# Substitutions at the interface of a nanobody with a PemK/MazF family toxin

## Starting design

The starting design was a 123-residue nanobody (VHH) that could not be placed with confidence on its target, a type II toxin-antitoxin system PemK/MazF family toxin from Acidocella. None of these binders was made or assayed; all structures and binding effects were computed.

Target sequence: MGFKRWDIVRIPYPAGEKPAREHRPALVIVAGEIFKNHGLLWVLMITSVKNRGWPGDIEVGDMMAAGLGVPSVVRTAKMMTVEGREAEVIGALLGAARRQVSEQVFANMGLTGVTGPAG

Starting nanobody sequence: EVQLLESGGGEVQPGGSLRLSCAASGFTISDYYMSWYRQAPGKQREWVSTIIPDGATYYAESVKGRFTISRDNAKNTLYLQMSSLRAEDTAVYYCAKLLDPDESPIFLDNQYWGQGTLVTVKP

In silico complex, binder last:
């Protein structure tokens, strides 16, 4: 099974609990070599509109393409490492939200204003 | 067998009101998250409103103050009272039941939908 940046996945929450108490949506921000070499994904948690309001939240525009039934935000401040084998792809983040998430992640890392590759 | 039968759709003038009903069978509606969604032609399906077992209600920003979700537990029926209707409210409206109460209600595939009822707000 493979994962791509911008995939939206269902993950167990809390991570590693068996059986999972519940599942939560998350956005894959890094896969590639981390997944290839370690079976891990770096994800940003997704939450519903009723929990929004954190600085740096980015709205998911196309909810149906994302596999989400309610208005949701990518919480760019909540990055997690998860096991790819525990993740299930349910959709993808589309449109302008990709750039907004990228810009906010760069800002969170203290890299705003650094000239670097897009993406 | 779970069934959701929406009704009450129709044509209405801007500024008008309409009440949608969703008659449920095969389960008790007060035990579940119950929602309304809508889909305009050529658009993605959009969440409208949810009522949860304890009675708390939630609304999409686009309908807040104009739409009211409610239920009648004796009739096992969910309602959406719509007022101040606008052209952008034209859509097929779907009643939805949370499929697995042990999973998050945020997931699109954790919803069981009815067949829908068409609401047309004339220009």
């Amino acid at each position: 099974m493979g994962f791509k940046r911008w995939d939206i996945v269902r993950i167990p929450y809390p991570a590693g609990e068996k059986p999972a108490r519940e599942h939560r949506p998350a956005l894959v921000i890094v896969a590639g070599e981390i997944f290839k070499n370690h079976g891990l994904l770096w994800v940003l948690m997704i939450t519903s509109v009723k929990n929004r309001g954190w600085p740096g939240d980015i709205e998911v525009g196309d909810m149906m393409a994302a596999g989400l039934g309610v208005p949701s935000v990518v919480r760019t401040a909540k990055m997690m490492t998860v096991e790819g084998r525990e993740a299930e792809v349910i959709g993808a983040l589309l449109g302008a939200a990709r750039r907004q998430v990228s810009e906010q992640v760069f800002a969170n890392m203290g890299l705003t204003g650094v000239t670097g590759p897009a993406g | 067998e779970v069934q959701l039968l929406e009704s009450g759709g129709g044509e209405v003038q801007p500024g008008g009101s309409l009440r949608l009903s969703c008659a449920a069978s095969g389960f008790t509606i007060s035990d579940y998250y119950m929602s309304w969604y809508r889909q305009a032609p050529g658009k993605q399906r959009e969440w409208v409103s949810t009522i949860i077992p304890d009675g708390a209600t939630y609304y999409a920003e686009s309908v807040k103050g104009r739409f009211t979700i409610s239920r009648d537990n004796a009739k096992n029926t969910l309602y959406l009272q719509m007022s101040s209707l606008r052209a952008e409210d034209t859509a097929v409206y779907y009643c939805a039941k949370l499929l697995d109460p042990d999973e998050s209600p945020i997931f699109l595939d954790n919803q069981y939908w009815g067949q829908g009822t068409l609401v047309t707000v004339k220009p």

Residues are numbered sequentially along each chain, without an antibody numbering scheme. Substitutions always refer to the nanobody. Each variant was built on and compared with the current lead, the best design up to that point.

## CDR3 and position 58 of CDR2

Y58V/F107W, in CDR2 and CDR3 respectively, reduced predicted binding. The pair replaced one aromatic ring with a small branched side chain and enlarged another. Neither this variant nor the starting design had a reliable pose, so no contact could account for the loss, and both substitutions were dropped.

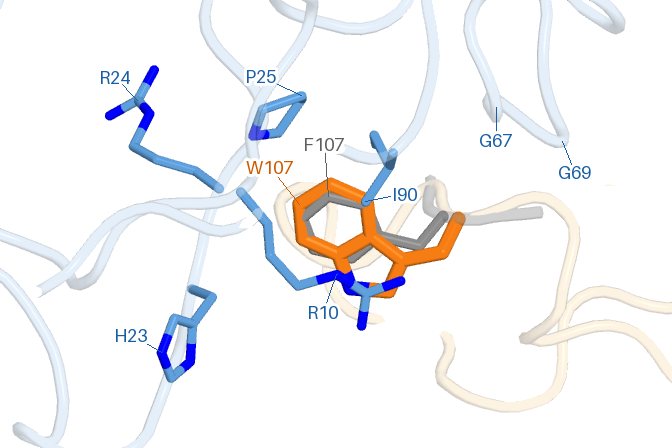
F107W is shown with the old side chain in gray, the new one in orange and target residues, including Arg10, His23, Arg24, Pro25 and Ile90, in blue. The close-ups each come from a single predicted structure, whose polar contacts are dashed; the discussion ignores those that don't recur across predictions.

With S104N/L108V, both in CDR3, computed binding went down. Asparagine put an amide in place of a small hydroxyl, while valine shortened a hydrophobic side chain and moved its branch nearer the backbone. The nanobody's placement remained uncertain, leaving the cause unresolved.

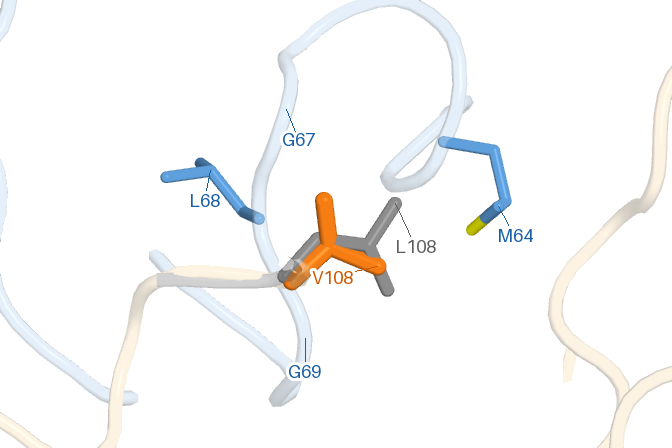
L108V is shown with target Met64, Gly67, Leu68 and Gly69.

The single CDR3 substitution I106W was inferior by the score. An indole ring is much larger and flatter than the isoleucine side chain and may have been harder to accommodate, although there was no dependable model of the complex to confirm this.

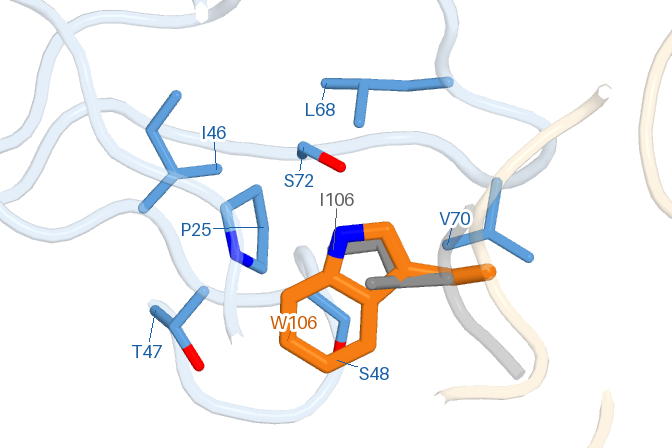
I106W is shown among target residues including Pro25, Thr47, Ser48 and Val70.

I106L/D109S left predicted binding essentially unchanged. It exchanged one CDR3 residue for its isomer and removed a negative charge further along the loop. With the pose still undefined, two neutral changes could not be distinguished from two that cancelled. The starting design remained the current lead.

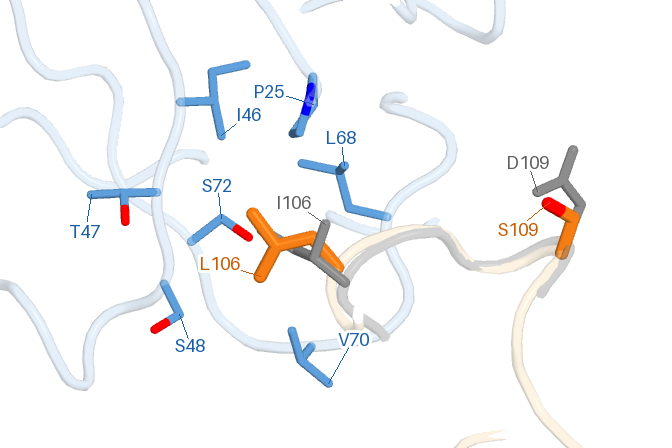
I106L/D109S is shown with target residues including Pro25, Ile46, Leu68 and Val70.

The predicted effect of D109E was negative. Glutamate kept the charge at this CDR3 position and added one methylene group, which suggested that reach or flexibility mattered. No trustworthy contacts were available to develop that inference.

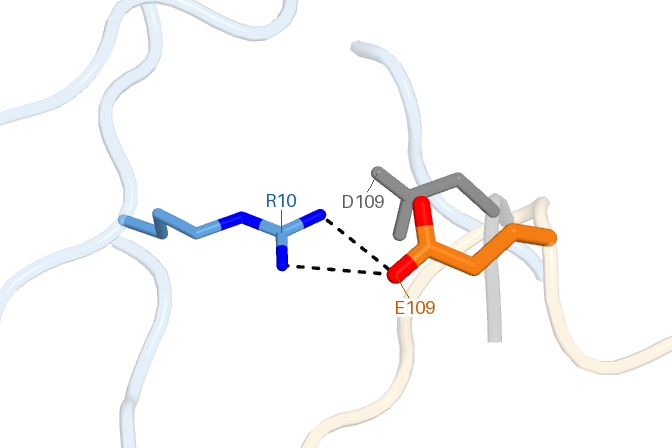
D109E is shown with target Arg10.

Y58F, in CDR2, improved predicted binding and became the current lead. The nanobody now adopted a confident pose, in which Phe58 lay against Val49 and Pro71, two nonpolar residues in target loops. The substitution removed only the tyrosine hydroxyl, so a plausible reading was that this patch suited a ring with no polar group to bury. The earlier contacts of Tyr58 were unknown.

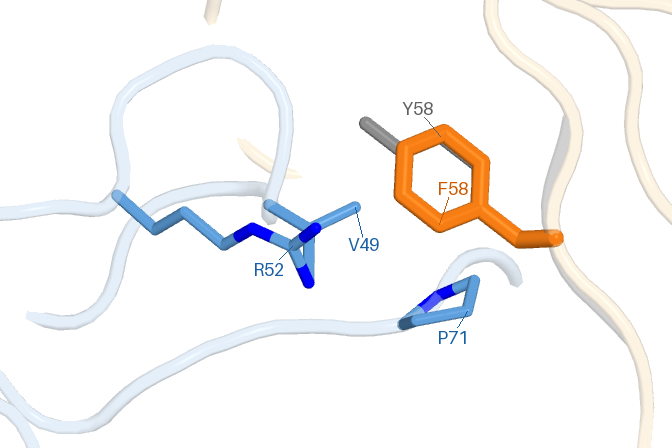
Y58F is shown with target Val49, Arg52 and Pro71, with the old binder laid onto the new pose.

## CDR1, CDR2 and position 105 of CDR3

Computed binding went down with Y33L/I52D. In the current lead, Tyr33 of CDR1 formed a hydrogen bond to target Ser48 and rested on Val70, while Ile52 of CDR2 lay against target Lys50. The variant had no well-defined pose. Leucine could not supply the tyrosine's hydrogen bond, and aspartate, although opposite in charge to lysine, offered little nonpolar surface. Either change could have been responsible.

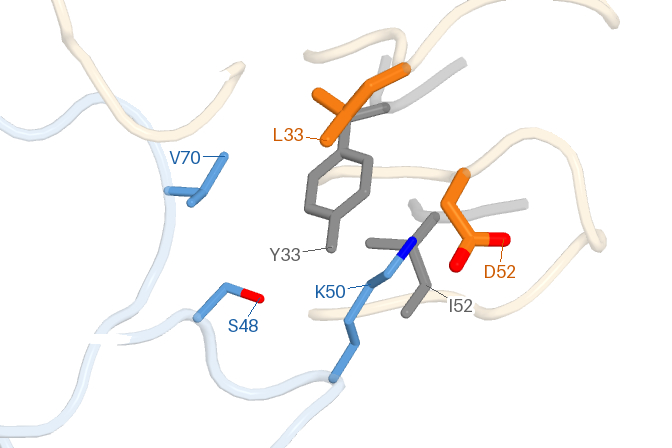
Y33L/I52D is shown with target Ser48, Lys50 and Val70.

P105R, in CDR3, had a large positive predicted effect and was carried forward. Pro105 had contacted target Pro25, whereas Arg105 lay against target Glu22. Elsewhere in the loop, binder Glu103 gained a hydrogen bond to target Asn51. A positive side chain beside an acidic residue probably contributed, and removing proline's backbone constraint may also have let the loop settle differently.

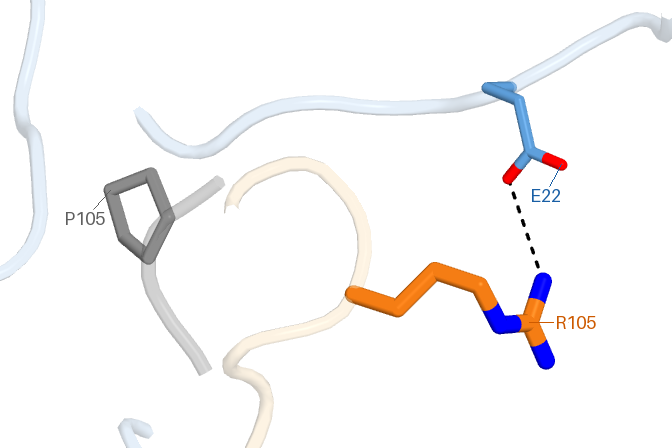
P105R is shown with target Glu22, with the old binder superimposed on the new pose.

Y33R/F58P was far inferior by the score. Binder Tyr33 had engaged target Ser48 and Val70, and binder Phe58 had covered target Val49 and Pro71; with both rings gone, the complex could no longer be modelled confidently. Arginine brought charge to a partly nonpolar site, and proline may have distorted the CDR2 backbone, but their effects were not separable.

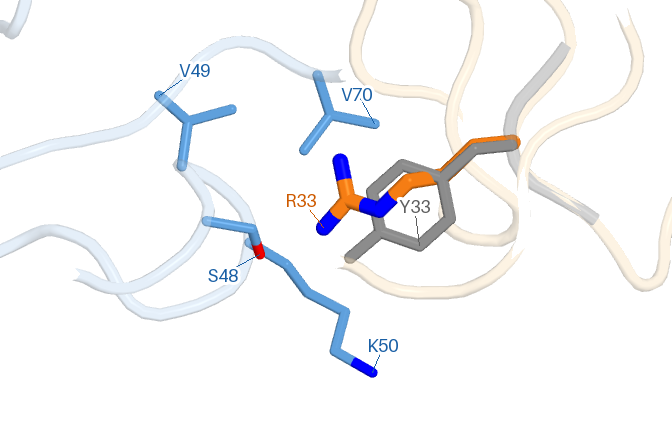
Y33R is shown with target Ser48, Val49, Lys50 and Val70, with the variant laid onto the earlier design's pose.

The CDR1 pair Y33I/S35M reduced predicted binding. Ile33 still reached target Val70 but lost both the hydrogen bond and the packing that tyrosine had made with Ser48. Binder position 35 only grazed target Gly69, whether serine or methionine. Loss of the Ser48 interaction was therefore the likelier explanation, although Tyr33 was not replaced on its own.

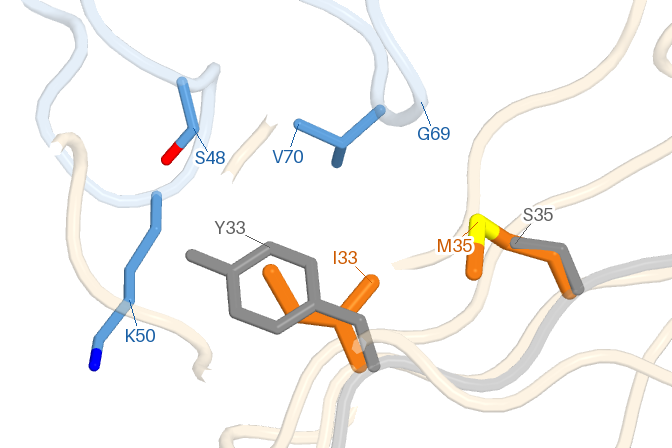
Y33I/S35M is shown with target Ser48, Lys50, Gly69 and Val70.

## The CDR3 contact surface

With R105Y, computed binding went down, and the current lead kept its arginine. Tyrosine still lay against target Glu22, while binder Tyr33 lost its packing against target Ser48. Since both proline and tyrosine fared worse than arginine, the position appeared to favor a positive charge near Glu22 over contact alone.

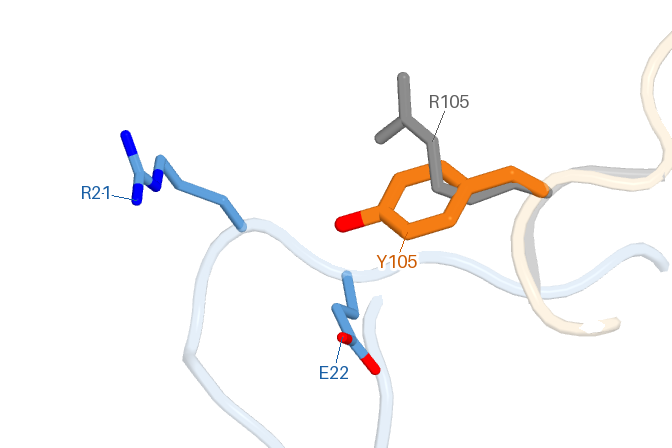
R105Y is shown with target Arg21 and Glu22.

L108Q had a negative predicted effect. Leu108 had nestled against target Met64, Gly67, Leu68 and Gly69, where a helix gives way to a loop, and shared a main-chain hydrogen bond with Gly67. Glutamine kept that bond and added one to the backbone of Leu68, but no longer packed against Gly69. The extra bond apparently did not repay the cost of taking an amide out of water and placing it on a largely nonpolar surface.

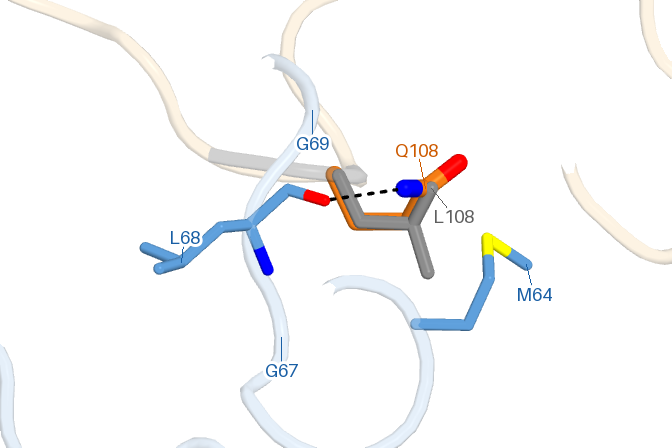
L108Q is shown with target Met64, Gly67, Leu68 and Gly69.

S104P/Q111L greatly improved predicted binding, and both substitutions entered the current lead. Gln111 had only brushed target Gly69, whereas Leu111 packed against it. Position 104 moved the other way, with proline making less contact with target Tyr13 than serine had. Leucine may have covered the target loop more effectively, and proline may have stiffened CDR3 in a suitable shape. Neither could be credited individually.

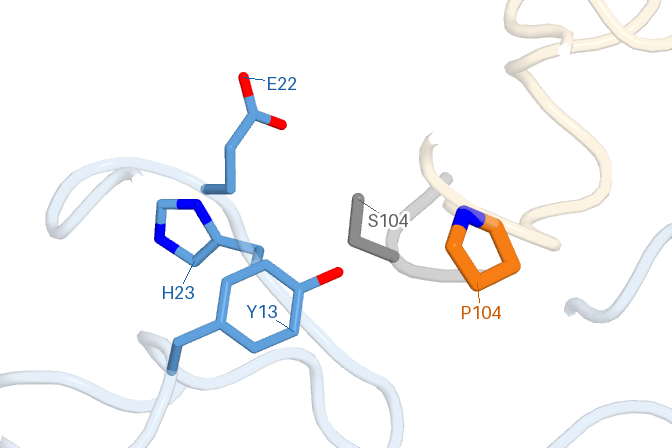
S104P is shown with target Tyr13, Glu22 and His23.

F107S sent computed binding sharply down. Phe107 had been seated among target Arg10, His23, Arg24, Pro25 and Ile90, all in strands. Serine replaced this packing with a hydrogen bond to Arg10, and closer contact between binder Leu98 and target Val70 did not compensate. The ring probably filled a site that a small polar side chain left largely empty.

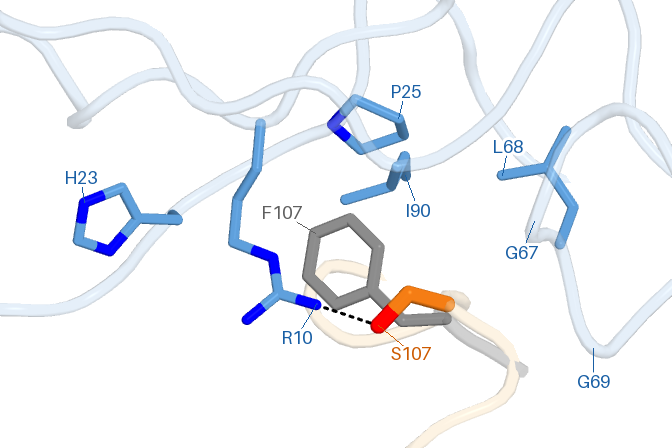
F107S is shown among target residues including Arg10, His23, Pro25 and Ile90.

## Positions facing the target's Gly69 to Pro71 loop

F58L/L98G, in CDR2 and at the base of CDR3, was far inferior by the score. Leu58 retained the contacts with target Val49 and Pro71 but lost the one that phenylalanine made with Arg52. Leu98 had made marginal contact with target Val70, and glycine made none that persisted. Loss of the ring may have mattered, as may loosening of CDR3 by glycine.

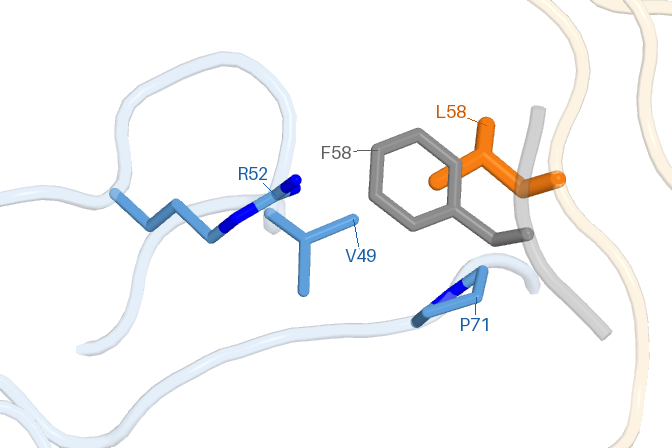
F58L is shown with target Val49, Arg52 and Pro71.

S35T/L98G strongly reduced predicted binding and was not retained. In CDR1, Thr35 skimmed target Gly69, as serine had, and also Val70, while Gly98 again lacked a stable target contact. These small differences did not explain so large a loss. Because both variants containing L98G fared very poorly, Leu98 may have supported the shape of CDR3, though no variant isolated its role.

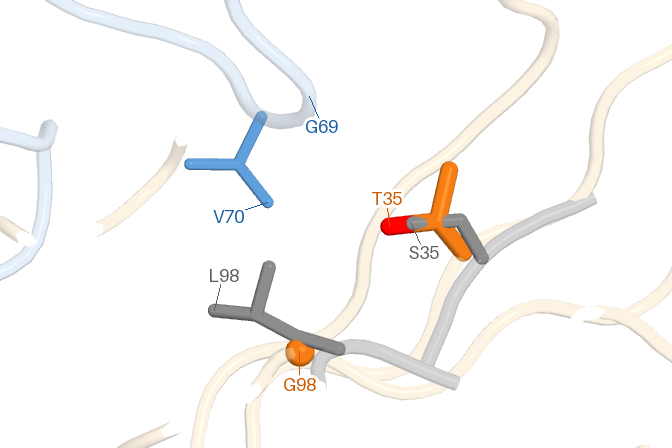
S35T/L98G is shown with target Gly69 and Val70.

## The complete interface

The best design overall carried Y58F/S104P/P105R/Q111L. It was far superior to the starting design by the score, and its interface was predicted with confidence.

Final nanobody sequence: EVQLLESGGGEVQPGGSLRLSCAASGFTISDYYMSWYRQAPGKQREWVSTIIPDGATFYAESVKGRFTISRDNAKNTLYLQMSSLRAEDTAVYYCAKLLDPDEPRIFLDNLYWGQGTLVTVKP

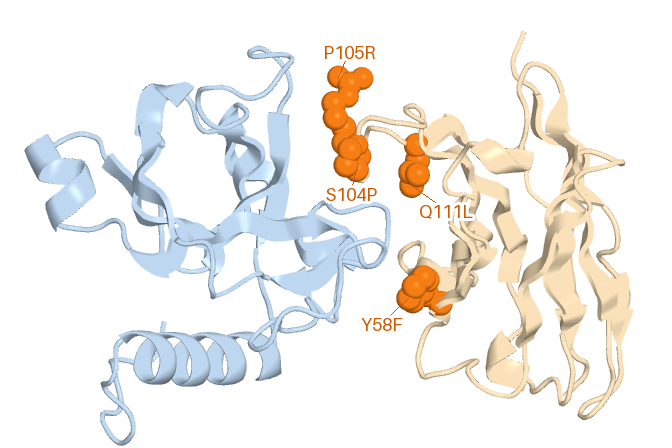
The whole final complex is shown with the target in pale blue, the binder in pale orange and the side chains that differ from the start as orange spheres.

The predictions favored a CDR3 with a hydrophobic center flanked by charges. Ile106 packed against target Pro25, Thr47, Ser48 and Val70; Phe107 occupied the strand surface around Pro25 and Ile90; and Leu108 covered Met64 and the following loop. The backbones of Ile106 and Leu108 formed hydrogen bonds to target Gly69 and Gly67, respectively. On either side, Arg105 formed a salt bridge with target Glu22, and Asp109 with target Arg10. Pro104 and Leu111 were favored as a pair.

Outside CDR3, the models favored a nonpolar aromatic ring at position 58, against target Val49, Arg52 and Pro71, and a tyrosine at position 33 that both packed and hydrogen-bonded to target Ser48. Binder Thr50 and Ile52 met target Pro71 and Lys50, respectively. The framework also took part, although it was not varied: Tyr37 contacted target Met64 and the Gly69 backbone, and Trp47 lay on target Met63 and Pro71.

Single substitutions argued against tryptophan at 106, serine at 107, glutamine at 108, the longer acid at 109, and proline or tyrosine at 105. Paired substitutions argued, less directly, against removing the rings at 33 and 58 or placing glycine at 98. Overall, the predictions favored closely fitted nonpolar side chains bordered by complementary charges, and disfavored trading that packing for an added hydrogen bond.